Designing a nanobody against a cyanobacterial DUF7734 protein

The target is a DUF7734 domain-containing protein from Cyanophyceae, possibly just one domain of it.

Target sequence: MRALPWPLALERYSQDHPQEVLRVEVESEGESDLVLIYRGYSSSLRRPTPPDPEAAVIPPQARFLQLERLAAPYHPERSRVLAVYRNWGELTAWLAQEGIPVTE

Starting nanobody: EVQLVESGGGLVKPGGSLRLSCAASGRTSSLKLMAWFRQAPGKEREFVSAIIIPDVAVYADSVKGRFTISRDNAKNSLYLQMNSLRAEDTAVYYCAASTSPKYVVVPGLYQYWGQGTLVTVSS

In silico complex, binder last:
Amino acid sequence: MRALPWPLALERYSQDHPQEVLRVEVESEGESDLVLIYRGYSSSLRRPTPPDPEAAVIPPQARFLQLERLAAPYHPERSRVLAVYRNWGELTAWLAQEGIPVTE
Amino acid sequence: EVQLVESGGGLVKPGGSLRLSCAASGRTSSLKLMAWFRQAPGKEREFVSAIIIPDVAVYADSVKGRFTISRDNAKNSLYLQMNSLRAEDTAVYYCAASTSPKYVVVPGLYQYWGQGTLVTVSS
């Protein structure tokens, strides 16, 4: 399997695991965003003005901060956390274990 | 083409409750996102809550724990249960929908809008 950019790798994972919601914290150009990835789609929860509405929700230069795997259905106050990945090394190791290699 | 019709607004005392409904009709199978926005007099329209279809609920911080969004897929209806209402919740509440789930809090990217229902919270 060819390596994917990390946001696409997460979308791939979420499509294959429709019982999970991924909650991703990212930073781009000094601004943070909280992104949900669910059934192959990414949704920005904080971004007030996208630069291009057709562009990817997680920009290619975005810095990964943290990912939580949550059980669906998603309830912000009651969602069950399945796992937390707190840095790039943990993220890439997990995705490799799932058979989804990530490009740099 | 999607049409959205809100109902359930009214006058309520602080601490009270209201339930808003939004009936969707037309080509609803393409929708990926349904949401509530509100607009108080003299203010910009602000995000309240959304469902990323089928069942991921999102809330603005100002309403977390007091409001509950839900959707009835069979009836194509969106609901907002509003509890512990405060004077600052007074606004026209709008139902909105989009075929794209990308930008949940951005009103300008929602394609379909209802006419709104007035909620007044006053002593």

The site on the target includes strand residues Tyr38 and Tyr41 to Ser44, a proline-rich loop from Leu45 to Val57, and another loop from Pro73 to Glu77. The nanobody meets it mainly through its binding loops CDR2 and CDR3. Numbering runs sequentially along each chain and follows no antibody scheme.

Every structure and outcome here is computed, and nothing is measured. Each round edits the nanobody and compares it with the reference, the best design so far.

Round 1. What follows from changing Val104 to Asn in CDR3?

Prediction: The variant ranks far lower. Val104 lies against target Leu45 and shares a backbone hydrogen bond with target Ser44. With Asn, the nanobody cannot be placed reliably, so its new contacts are unknown. A polar amide probably makes a poor neighbour for leucine.

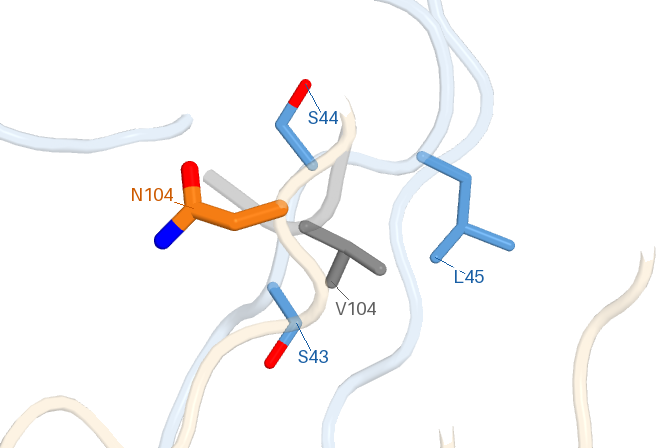
Val104 to Asn, overlaid on the reference pose, with the old side chain gray, the new one orange and target Ser43, Ser44 and Leu45 blue. Only one of the repeated predictions is pictured each time, with dashes for its possible hydrogen bonds; some don't hold up in repeat predictions, and the text doesn't count them.

Round 2. How does Tyr59 to Arg in CDR2 fare?

Prediction: It ranks higher and becomes the reference. Tyr59 rests on target Pro76. Arg keeps that contact and adds a salt bridge to target Glu77, a likely source of the gain. Nearby, binder Asp55 gains a backbone hydrogen bond with target Tyr74, and binder Val56 reaches target Val21.

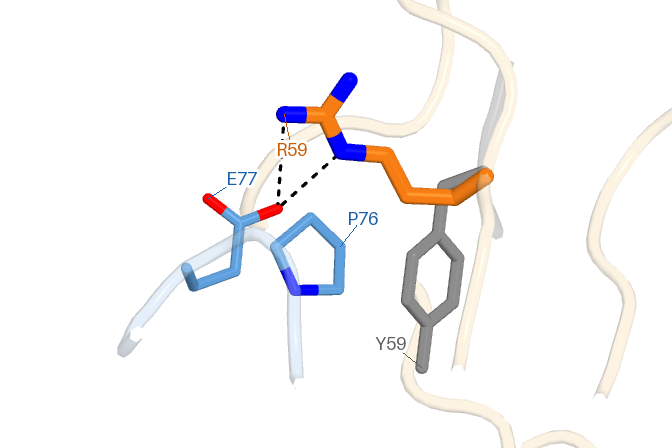
Tyr59 to Arg, with target Pro76 and Glu77.

Round 3. What about Tyr103 to Arg in CDR3?

Prediction: This design ranks far lower. Tyr103 fits against target Ser44, Arg47, Pro50 and Val57. Arg instead touches target Pro51 and hydrogen-bonds to the backbone of target Ala56, but sits near the positive charge of target Arg47. Binder Lys102 also loses its bond to target Ala55. Repulsion and lost aromatic packing may both contribute.

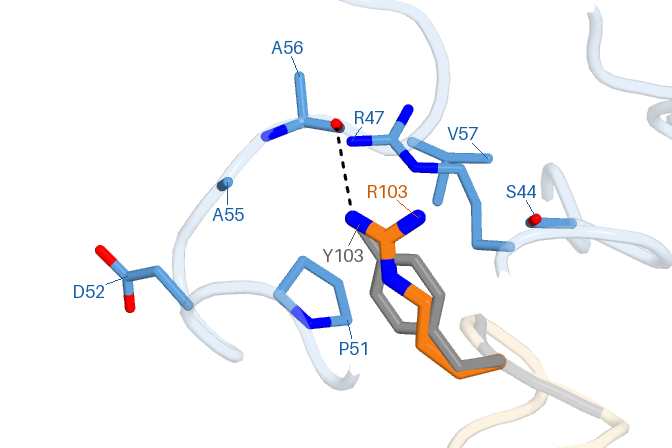
Tyr103 to Arg, with target Ser44, Arg47, Pro51 and Ala56.

Round 4. What if Tyr103 to Arg comes with Val105 to Leu, also in CDR3?

Prediction: The pair ranks lower. Arg103 again sits near target Arg47. Leu105 touches target Leu45 and Arg46, where Val in this reference touches only Leu45, and binder Val56 loses target Val21. The drop is smaller than with Arg103 alone, so Leu may compensate partly, though it is not tried by itself.

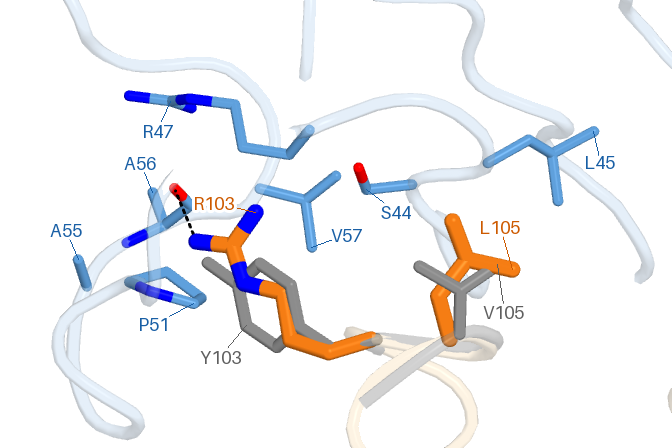
Tyr103 to Arg and Val105 to Leu, with target Leu45, Arg47 and Pro51.

Round 5. Where does Ala57 to Ile in CDR2 place the design?

Prediction: Lower than the reference. Both residues touch target His75 and share a backbone hydrogen bond with target Tyr74. Ile also reaches target Pro76, but binder Ile52 and Val56 lose their respective contacts with target Leu36 and Val21. The added bulk may shift CDR2.

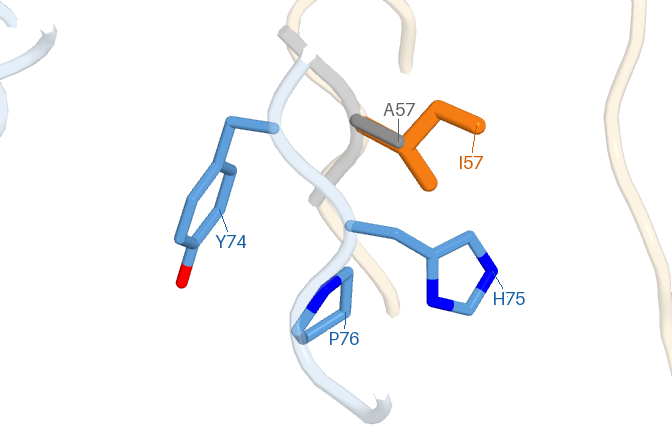
Ala57 to Ile, with target Tyr74, His75 and Pro76.

Round 6. What does Val56 to Ala in CDR2 do?

Prediction: The design ranks higher, and the edit joins Arg59 in the reference. Val touches target Val21, Tyr38 and Tyr74, while Ala keeps only Tyr38. Binder Val58 now meets target Tyr74, although binder Asp55 loses its backbone bond there. A smaller side chain may let the loop settle more comfortably.

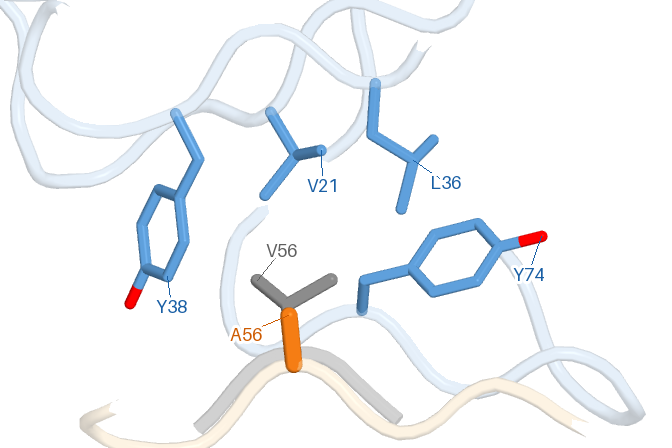
Val56 to Ala, with target Val21, Tyr38 and Tyr74.

Round 7. And Ala56 to Ser at the same position?

Prediction: Ser ranks lower. It keeps the contact with target Tyr38, touches target Tyr74 and hydrogen-bonds to that residue's backbone. These gains do not explain the drop, but taking a hydroxyl out of water may cost more than the bond repays.

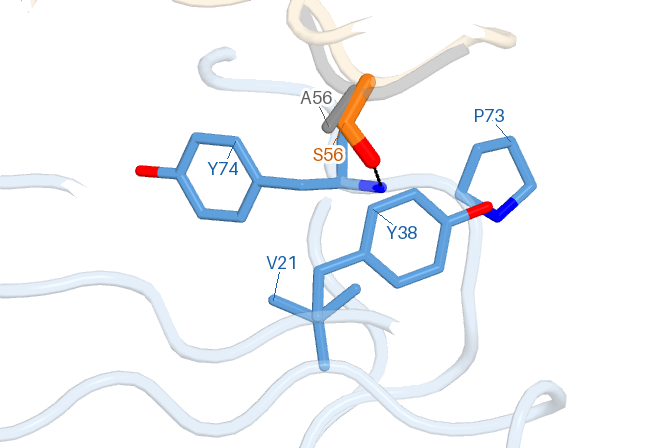
Ala56 to Ser, with target Tyr38 and Tyr74.

Round 8. How does the design respond to Lys102 to Glu in CDR3?

Prediction: It ranks far lower. Lys102 pairs backbones with target Ser44, lies against target Val57 and hydrogen-bonds to the backbone of target Glu54 and Ala55. The Glu variant yields no trustworthy arrangement. Lysine can donate hydrogen bonds to backbone oxygens and a carboxylate cannot, which plausibly explains the loss.

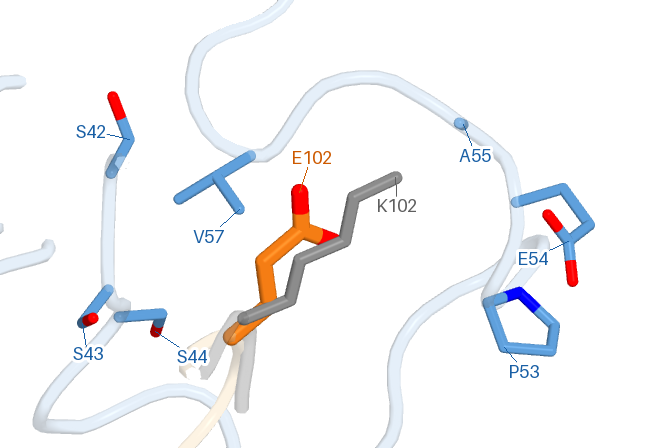
Lys102 to Glu, overlaid on the reference pose, with target Ser44, Glu54, Ala55 and Val57.

Round 9. What comes of combining Arg59 to Trp in CDR2 with Val105 to Met in CDR3?

Prediction: Together they rank lower. Trp touches target Pro76 and Glu77 but gives up the salt bridge. Met touches target Leu45 and Arg46, as Val now does. Binder Lys64 gains contact with target Glu77, while binder Val58 loses target Tyr74 and binder Lys102 loses its bond to target Glu54. The missing salt bridge is a plausible cause, but neither edit is isolated.

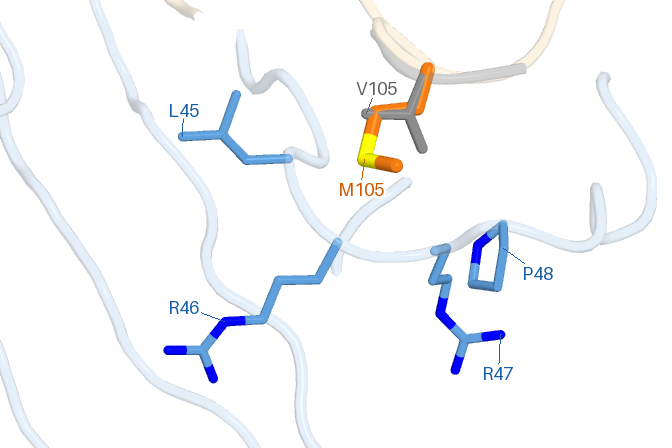
Val105 to Met, with target Leu45 and Arg46.

Round 10. How do Ile53 to Leu and Pro54 to Gly, neighbours in CDR2, fare together?

Prediction: They rank higher, and both enter the reference. Ile53 has no lasting target contact, whereas Leu lies against target Tyr38 and Tyr41. Gly gives up proline's contacts with target Tyr38 and Arg39, and binder Asp55 now rests on the former and forms a salt bridge with the latter. Binder Tyr103 adds a hydrogen bond to the backbone of target Ala55. Glycine's flexibility may help its neighbours reposition, but the credit belongs to the pair.

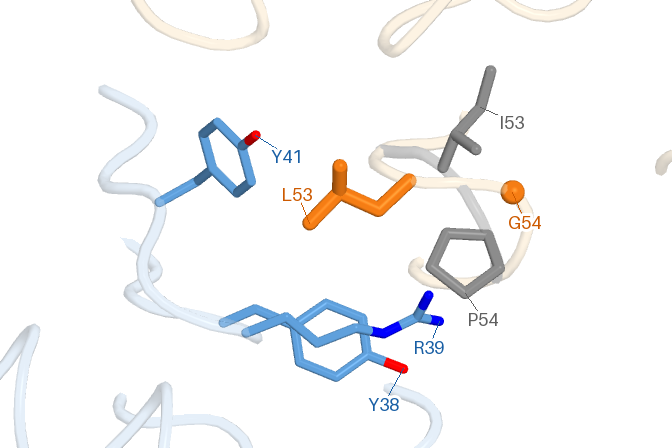
Ile53 to Leu and Pro54 to Gly, with target Tyr38, Arg39 and Tyr41.

Round 11. What is the effect of Asp55 to Ile in CDR2?

Prediction: The variant ranks lower. Asp touches target Tyr38 and Pro73, hydrogen-bonds to that tyrosine and pairs with target Arg39. Ile still touches target Tyr38 and gains a backbone bond with target Tyr74, but loses the rest. Binder Ala56 also trades target Tyr38 for Tyr74. Nonpolar packing seems a poor substitute for the carboxylate's bonds.

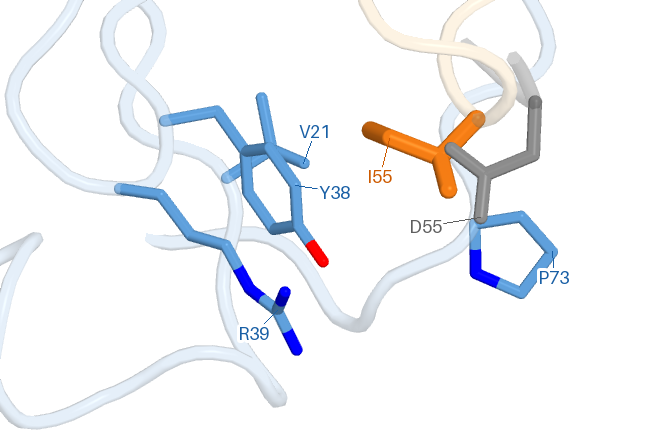
Asp55 to Ile, with target Tyr38, Arg39 and Pro73.

Round 12. What happens with Val58 to Ala in CDR2?

Prediction: It ranks about level, and the reference keeps Val. Val lies against target Leu45 and Tyr74, while Ala only grazes Leu45, and binder Ile52 picks up target Ser43. Valine's extra packing apparently adds little.

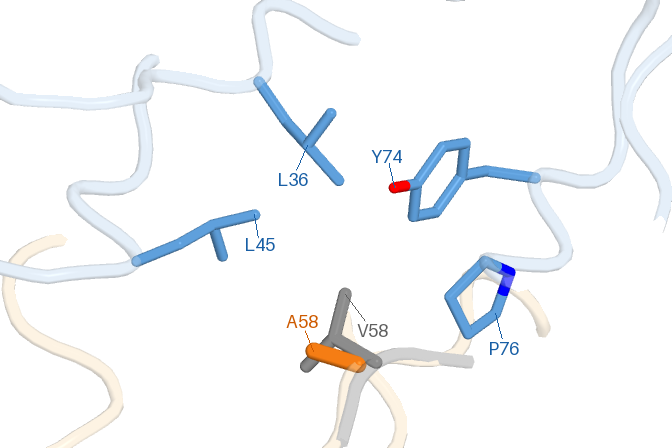
Val58 to Ala, with target Leu45 and Tyr74.

Round 13. How about Val58 to Phe with Arg59 to Thr?

Prediction: This combination ranks lower. Phe keeps target Leu45 but loses target Tyr74, and Thr holds neither of arginine's partners, target Pro76 and Glu77. As in round 9, the drop accompanies a lost salt bridge, though the bulk of Phe could also matter.

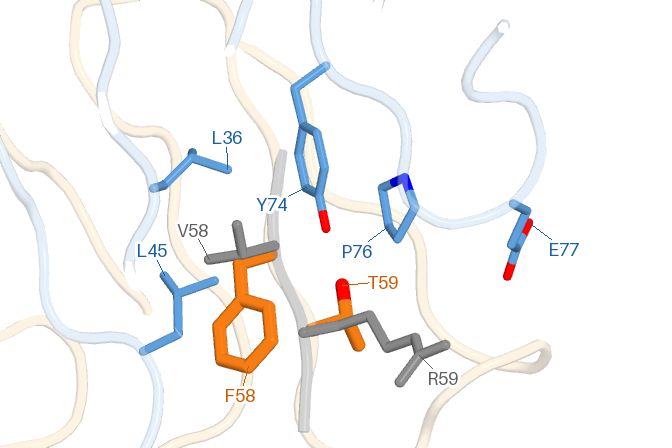
Val58 to Phe and Arg59 to Thr, with target Leu45, Tyr74, Pro76 and Glu77.

Round 14. Where do Tyr103 to Asn and Val106 to Asp, both in CDR3, leave the design?

Prediction: It ranks lower. Asn hydrogen-bonds to target Thr49 but gives up tyrosine's contacts with target Ser44, Pro50, Pro53, Ala55 and Val57. Val106 rests on target Pro48 and Pro50, whereas Asp merely brushes Pro48. These prolines probably suit nonpolar partners, though the two effects cannot be separated.

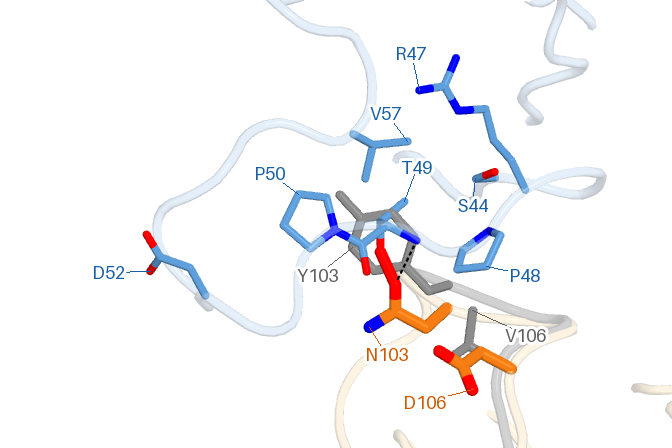
Tyr103 to Asn and Val106 to Asp, with target Pro48, Thr49 and Pro50.

Round 15. What does Val58 to Glu in CDR2 bring?

Prediction: Glu ranks far lower. The complex cannot be modelled with confidence, so what replaces valine's contacts with target Leu45 and Tyr74 is unknown. Since Ala is tolerated, the likely problem is a charge in nonpolar surroundings rather than lost packing.

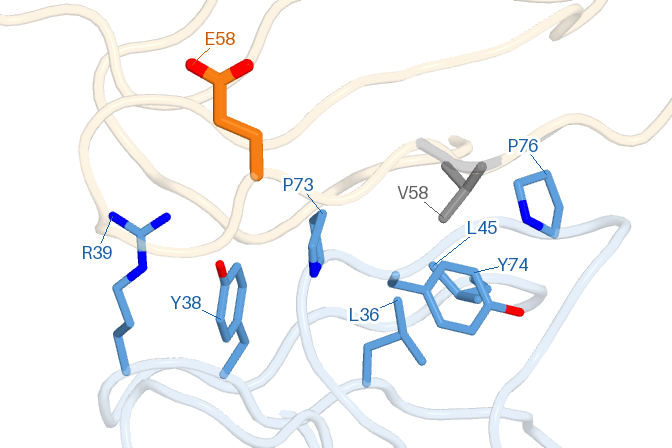
Val58 to Glu, overlaid on the reference pose, with target Leu36, Leu45 and Tyr74.

Round 16. How does Asp55 to Glu in CDR2 compare?

Prediction: It ranks lower. Glu keeps the hydrogen bond to target Tyr38 and the packing against target Tyr38 and Pro73, but loses the salt bridge to target Arg39. The charge is unchanged, so the extra methylene probably misplaces it.

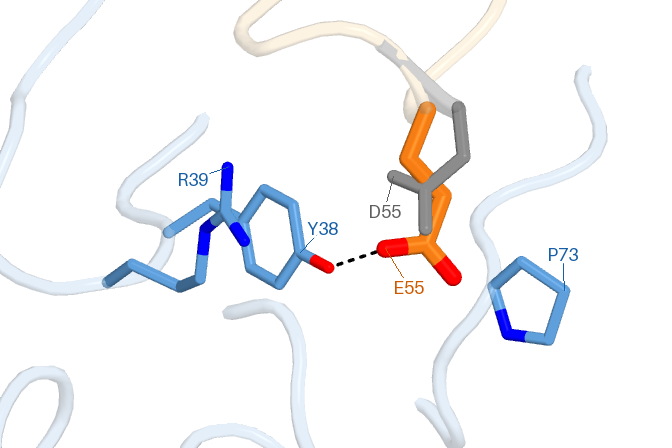
Asp55 to Glu, with target Tyr38, Arg39 and Pro73.

The best design overall is the reference from round 10, carrying Ile53 to Leu, Pro54 to Gly, Val56 to Ala and Tyr59 to Arg. It ranks far higher than the start, and its interface is predicted with confidence.

Final nanobody: EVQLVESGGGLVKPGGSLRLSCAASGRTSSLKLMAWFRQAPGKEREFVSAIILGDAAVRADSVKGRFTISRDNAKNSLYLQMNSLRAEDTAVYYCAASTSPKYVVVPGLYQYWGQGTLVTVSS

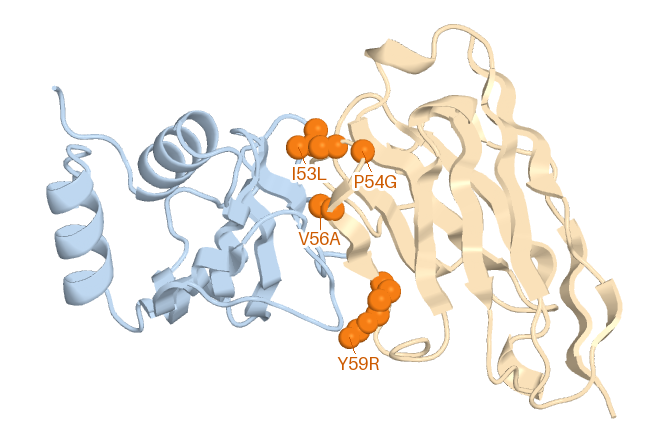
The final complex, with the target pale blue, the nanobody pale orange and side chains that differ from the start as orange spheres.

What does this target want from a binder? In CDR2, the predictions favor Leu53 together with Gly54, placing the leucine against target Tyr38 and Tyr41. They also favor two charge pairs, binder Asp55 with target Arg39 and binder Arg59 with target Glu77. Between them, small nonpolar side chains fare best: Ala at 56 and 57, and Val or Ala at 58.

In CDR3, the predictions favor the starting residues: Lys102 bonding to the target backbone, Val104 against target Leu45, and aromatic Tyr103, probably helped by Val106, on the proline-rich loop. They disfavor Glu at binder positions 58 and 102, Arg at 103 and Asn at 104 most strongly, followed by Ile or Glu at 55, Ser at 56 and Ile at 57. Matching size and charge to each patch appears to count for more than adding contacts.